Shaping a nanobody against a Fusobacterium Panacea domain

A phenylalanine sits midway along a short loop of the target, with acidic residues close by and helices around it. That loop and those helices form the binding site considered here, on the antitoxin SocA-like Panacea domain-containing protein from Fusobacterium.

The target sequence, which may be one domain of the protein: MERILDIAKYLTKKYKDEKKEEIDELKLHKILYFSQKEYIMLINDFLFEEDFEGWYLGSINKLVRKEYKSIKMGKEDISLKDIEKKIIDRVFDRYKDMDSYKLSDLSHKEYSWIKSRIGLKRGEKGNQKLLKEDIKIDAERYKKQLIADKKEELLEI

The starting nanobody: EVQLLESGGGEVQPGGSLRLSCAASGFTISNRAVSWYRQAPGKQREWVSVIAFLDITFYAESVKGRFTISRDNAKNTLYLQMSSLRAEDTAVYYCAKPKDGPLKPGELYWGQGTLVTVKP

Backbone model:
């Protein structure tokens, strides 16, 4: 069973239930990427093994792209492990209301995406993978930023 | 070598409290995800709680509001404070952490477990 598809189905249903509209594909792919990064950051483990590619508008998973129409039409409830659901929901709540193109812009700051674009001309689609090791670097950068923000907060008079 | 050693289990009446401890060695628990799981007789092992980076915590719905996960970084020890215990909380409790190295989901180091029995 394809783990990323289960998570995509969960997110798609959650979005429709909460927002009463279909999640657009750009937002779906970005929430999937940020869910993976968050799980690595908090748990020190991958949420799923499937890879992303570095496309022009950010990270995408080819299987989710291929199955996107089927995922949207599906009505099944997806059962996730409790710990996975808690972390996925945390990421979903953070980004569900953000404009999808702004979310794409956020993804362009990710080291893993930037590295996957090396050698491409501006606007090229691209097909290089975001390496899991590079996503780990993104998670570590995020940890460092959170530590820095906490230190700034503690130094206030 | 990573080692996790649980203690603090025992028998308790419904509504009672217990504090479980998990002594860790071979790694530093600060800023790492460390978890409690439990396994009731005849059931699969289930996740109970995790304390993660910056002490962000998550709880299974079945224990939320009754259990508190914490750690003492100086003692390298993980805790689970259990209160309002119910018969369904009867299980062997394990602490766990993700393995270092190759990134495969769900690979954990486990402790030996400590038995909690909630009696009428």

Every structure and outcome here is a computational prediction, with no experimental measurement behind it. Residues are numbered sequentially along each chain, not by an antibody scheme. Each design makes one change to the current lead, the best design so far.

What does changing Leu103 to Thr do, at a position in the binder's CDR3 loop with no steady target contact? The design scores above the start and becomes the current lead. Threonine finds no steady partner either, though the binder's Leu54 now rests against target Leu146. The local contacts do not explain the gain.

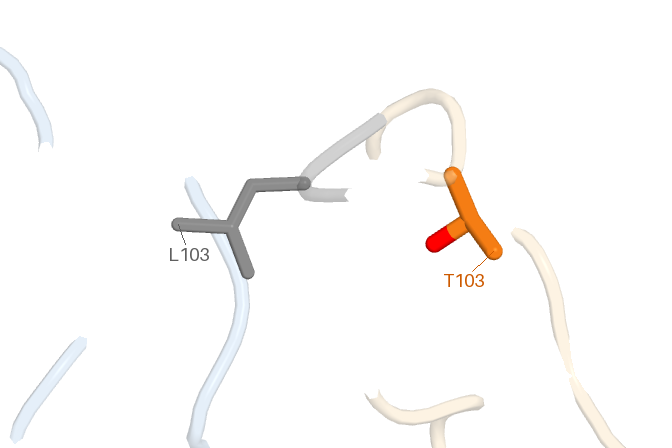
Leu103 to Thr, with the old side chain gray and the new one orange; target residues, blue in other close-ups, are too distant to appear. Throughout, dashed lines are the polar contacts of just the one model drawn; the description keeps to bonds found in a majority of the models.

The binder's Asp100, also in CDR3, hydrogen bonds to target Asn44, so how does Asp100 to Gly fare? It ranks higher and is carried forward. Glycine only grazes the target loop, but binder Pro98 now meets target Asp45, and Pro102 meets target Phe46, the loop's central phenylalanine, and Lys132. Binder Phe58 loses contact with target Arg90. Removing the side chain may let CDR3 settle more comfortably against the site.

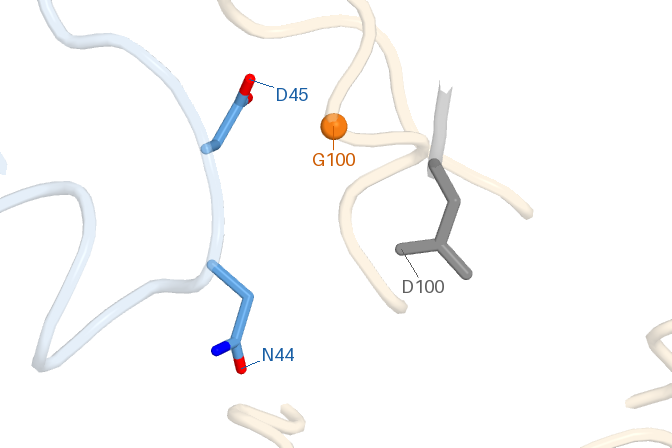
Asp100 to Gly, with target Asn44 and Asp45.

Next door, the binder's Gly101 brushes target Asp45 and Phe46. What about Gly101 to Tyr? This design scores above the current lead and replaces it. The tyrosine lies against target Phe46, Lys132, Glu133 and Lys136, taking over Pro102's contacts. Its ring probably suits a surface made of another aromatic ring and the long carbon stems of charged side chains.

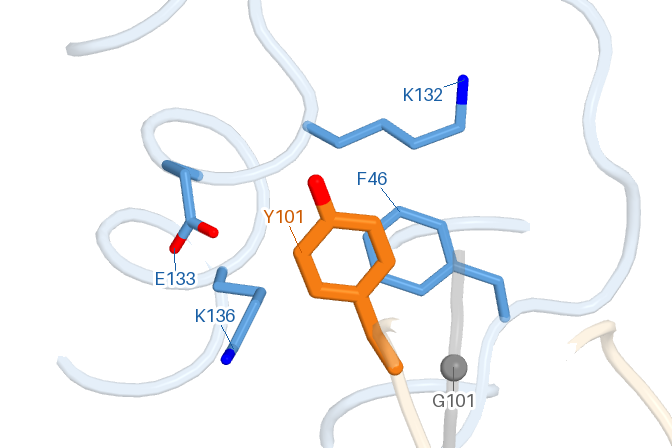
Gly101 to Tyr, with target Phe46, Lys132, Glu133 and Lys136.

In CDR2, the binder's Phe58 sits against target Leu42, Lys86, Ile87 and, once again, Arg90. What comes of Phe58 to Asp? It ranks far lower than the current lead, and the complex cannot be modelled with confidence. Although a negative charge might pair with the lysine or arginine, aspartate likely cannot replace the ring's cover over the leucine and isoleucine.

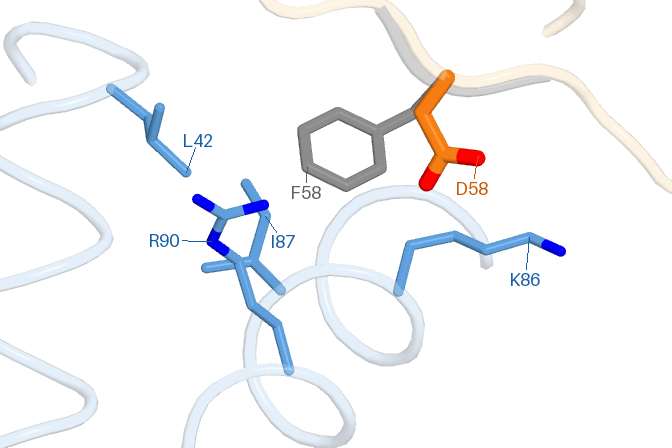
Phe58 to Asp, overlaid on the current lead's pose, with target Leu42, Lys86, Ile87 and Arg90.

How does Pro105 to Asn compare, where the binder's CDR3 proline leans on target Phe46 and Glu49? The design scores below the current lead. Asparagine keeps the Phe46 contact and hydrogen bonds to that residue's backbone and to Glu49. However, a backbone hydrogen bond between binder Phe53 and target Leu42 disappears, as do Pro98's contact with target Asp45 and Tyr101's with target Lys132. These losses may outweigh the new bonds.

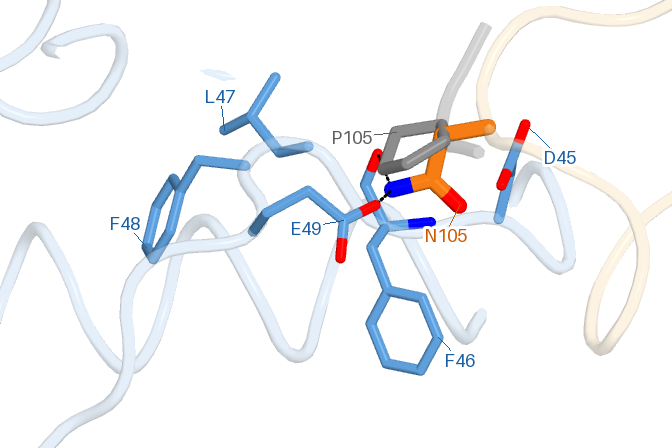
Pro105 to Asn, with the target loop from Asp45 to Glu49.

The binder's Gly100 lightly touches target Asn44 and Asp45. What happens with Gly100 to Arg? The result ranks far lower. Arginine only skims Asn44, while the Phe53 backbone bond is lost, Pro98 leaves target Asp45 and Tyr101 leaves target Phe46. A long side chain here seems to unseat its CDR3 neighbours.

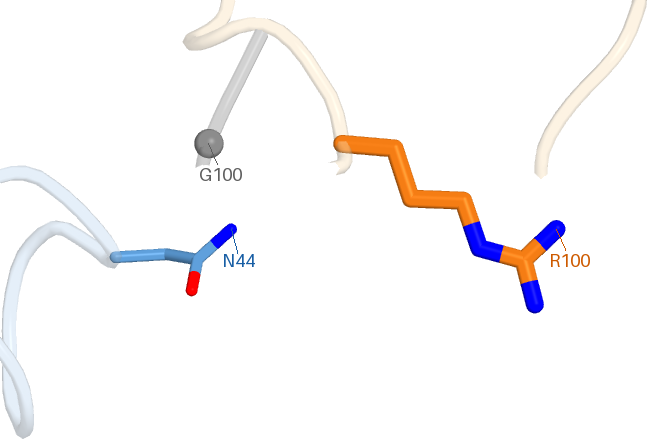
Gly100 to Arg, with target Asn44.

Back at the binder proline that touches target Phe46 and Glu49, what does Pro105 to Glu do? It scores far below the current lead. Glutamate contacts Phe46 and hydrogen bonds to the backbone of target Phe48, but brings its negative charge close to Glu49. Repulsion probably compounds the same losses seen with asparagine.

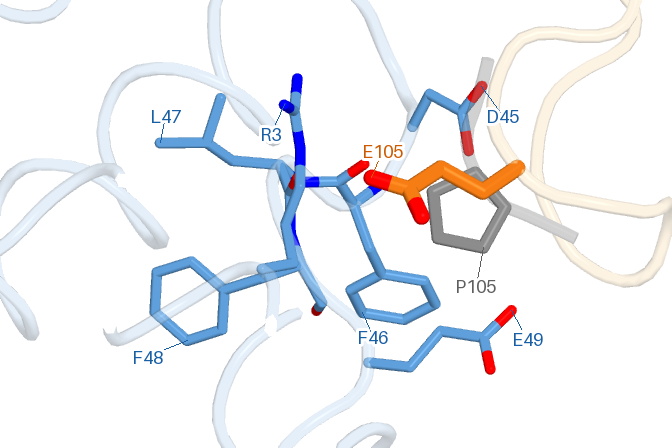
Pro105 to Glu, with target Arg3 and the loop from Asp45 to Glu49.

And Gly100 to Leu, which puts a hydrophobic side chain where the binder grazes target Asn44 and Asp45? This design ranks far lower than the current lead. The leucine's backbone hydrogen bonds to Asn44, but binder Val50 loses target Ile83, and Phe53 loses both target Met41 and its backbone bond. With aspartate, arginine and leucine all behind glycine, the position appears to need smallness or backbone freedom.

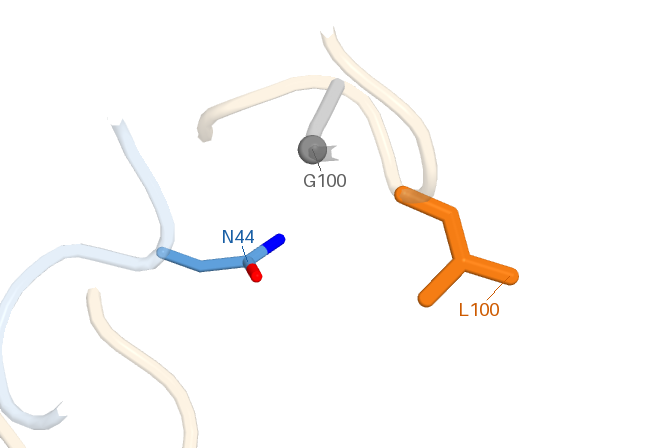
Gly100 to Leu, with target Asn44.

What if the binder's small ring against target Phe46 and Glu49 becomes a large one, through Pro105 to Trp? The design ranks lower. Tryptophan keeps both partners, and binder Tyr101 gains a hydrogen bond to target Glu133, yet the contacts lost with asparagine go missing here too. The bulk may shift how the nanobody sits.

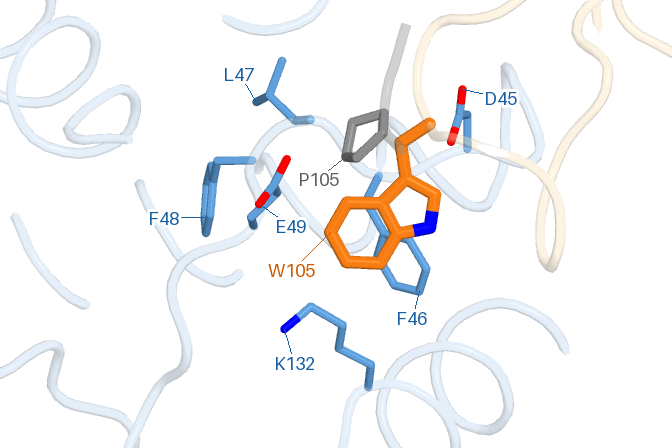
Pro105 to Trp, with target Lys132 and the loop from Asp45 to Glu49.

The binder's Leu54, in CDR2, rests on target Leu146. Where does Leu54 to Arg land? It scores far below the current lead, with no reliable placement on the target. A plausible reason is that it trades a hydrophobic pairing for a positive charge beside a helix already carrying target Lys143 and Lys150.

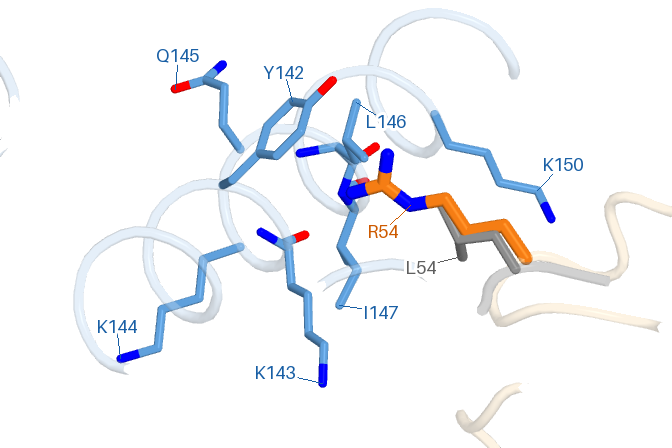
Leu54 to Arg, overlaid on the current lead's pose, with target residues including Lys143, Leu146, Ile147 and Lys150.

Does Glu107 to Asp matter, at a binder CDR3 position that only just reaches target Asp45? The two designs rank about level, so the current lead stays. Aspartate makes the same glancing contact, and binder Pro98 picks up target Ile43. Keeping the charge at the edge of the interface probably disturbs little.

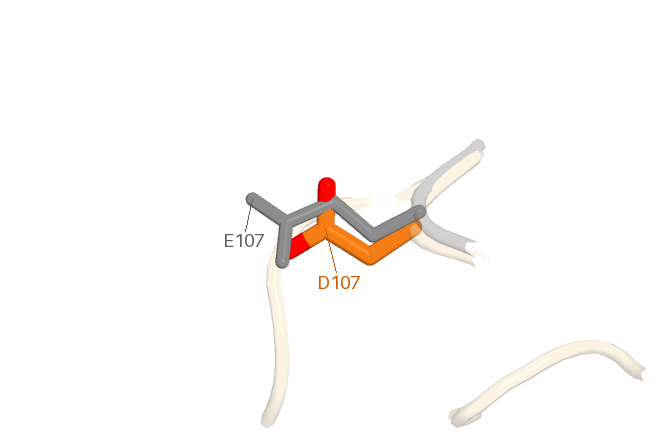
Glu107 to Asp, with no target residue near enough to be drawn.

Besides its backbone bond to target Leu42, the binder's Phe53 in CDR2 nestles among target Met41, Lys143, Leu146 and Ile147. What follows from Phe53 to Gln? It scores about the same and is not carried forward. Glutamine preserves the backbone bond, touches target Asn44, and hydrogen bonds to Lys143 and the Met41 backbone. Binder Leu54 spreads onto target Lys143 and Ile147, so polar bonds and a neighbour's packing may together make up for the ring.

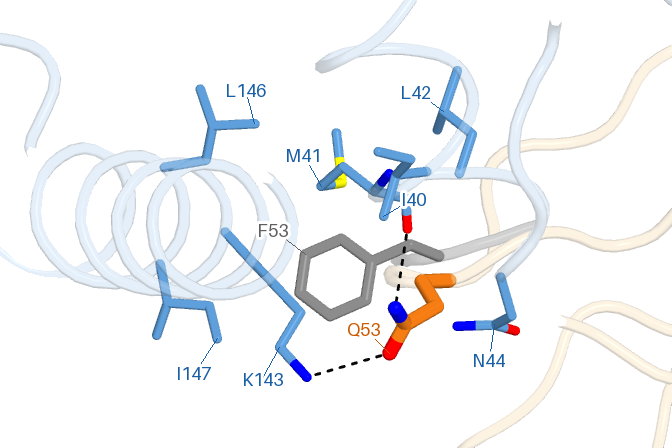
Phe53 to Gln, with target residues including Met41, Leu42, Asn44 and Lys143.

In CDR1, the binder's Ala33 touches target Ile43. What is the effect of Ala33 to Val? The design ranks far lower, and no dependable model of the complex emerges. Valine is also hydrophobic, so the likely trouble is a branched side chain in a space that fits only a methyl group.

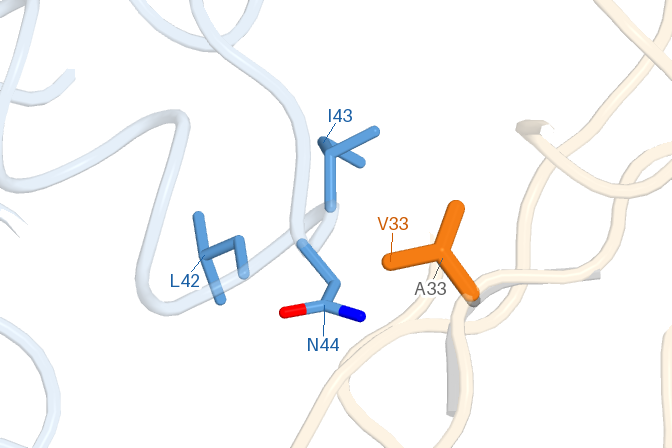
Ala33 to Val, overlaid on the current lead's pose, with target Leu42, Ile43 and Asn44.

How about Pro105 to Ser, at the binder's contact with target Phe46 and Glu49? It scores roughly even with the current lead, which keeps its proline. Serine stays against Phe46 and hydrogen bonds to Glu49 through both backbone and side chain, with nothing lost elsewhere. A compact residue seems to be enough, even without proline's ring.

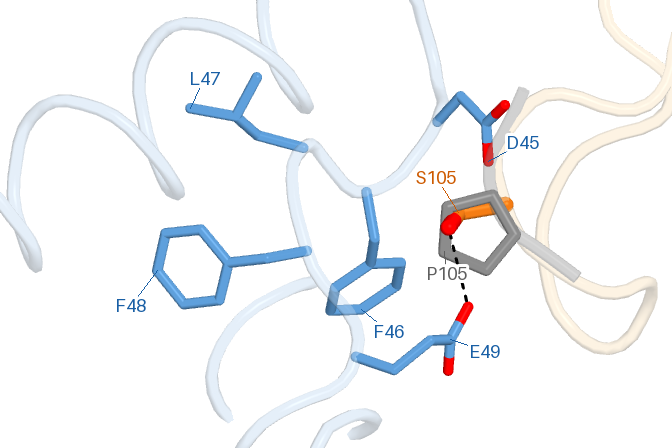
Pro105 to Ser, with the target loop from Asp45 to Glu49.

What does Pro105 to Lys bring to that same contact with target Phe46 and Glu49? It ranks far lower than the current lead. Lysine stretches along the target from Phe46 to Glu49 and forms a salt bridge with target Glu84. Meanwhile binder Phe53 loses target Met41 and its backbone bond, and Pro98 loses target Asp45. Accommodating the long side chain may pull the rest of the interface out of place.

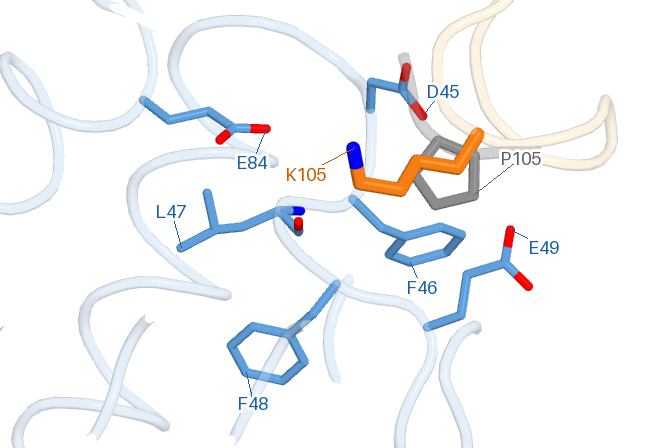
Pro105 to Lys, with target Glu84 and the loop from Asp45 to Glu49.

The best design overall carries Leu103 to Thr, Asp100 to Gly and Gly101 to Tyr. It ranks far higher than the start, and its interface is predicted with confidence.

Its sequence: EVQLLESGGGEVQPGGSLRLSCAASGFTISNRAVSWYRQAPGKQREWVSVIAFLDITFYAESVKGRFTISRDNAKNTLYLQMSSLRAEDTAVYYCAKPKGYPTKPGELYWGQGTLVTVKP

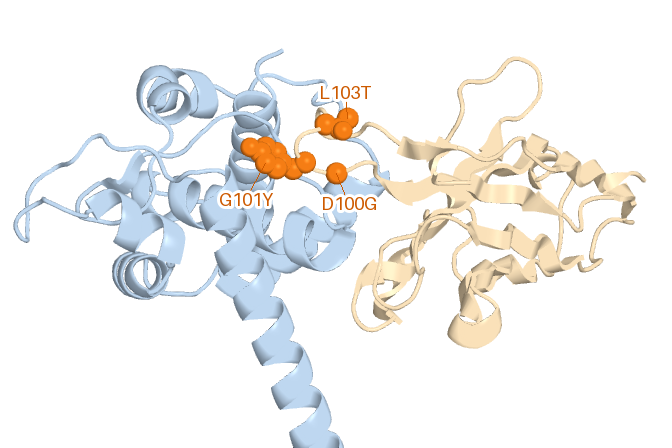
The whole final complex, with the target pale blue, the binder pale orange and the side chains that differ from the start as orange spheres.

Against the target's helices, the predictions favor a closely fitted, mostly hydrophobic binder face: a ring at 58 over target Leu42 and Ile87, leucine at 54 against target Leu146, and a tiny alanine at 33 against target Ile43. The binder's framework residues Trp47, Val50 and Glu61 also make contact, but were not varied. Position 53 accepts phenylalanine or glutamine, both of which keep the backbone bond to target Leu42.

Around target Phe46, the predictions favor a CDR3 with glycine at 100, tyrosine at 101 and a compact proline or serine at 105, plus threonine over leucine at 103 for reasons that are unclear. They argue against bulk at binder positions 33 and 100, arginine at 54, aspartate at 58, and larger or especially charged residues at 105. In these models, a new hydrogen bond or salt bridge tends not to pay when it comes at the cost of the fit elsewhere.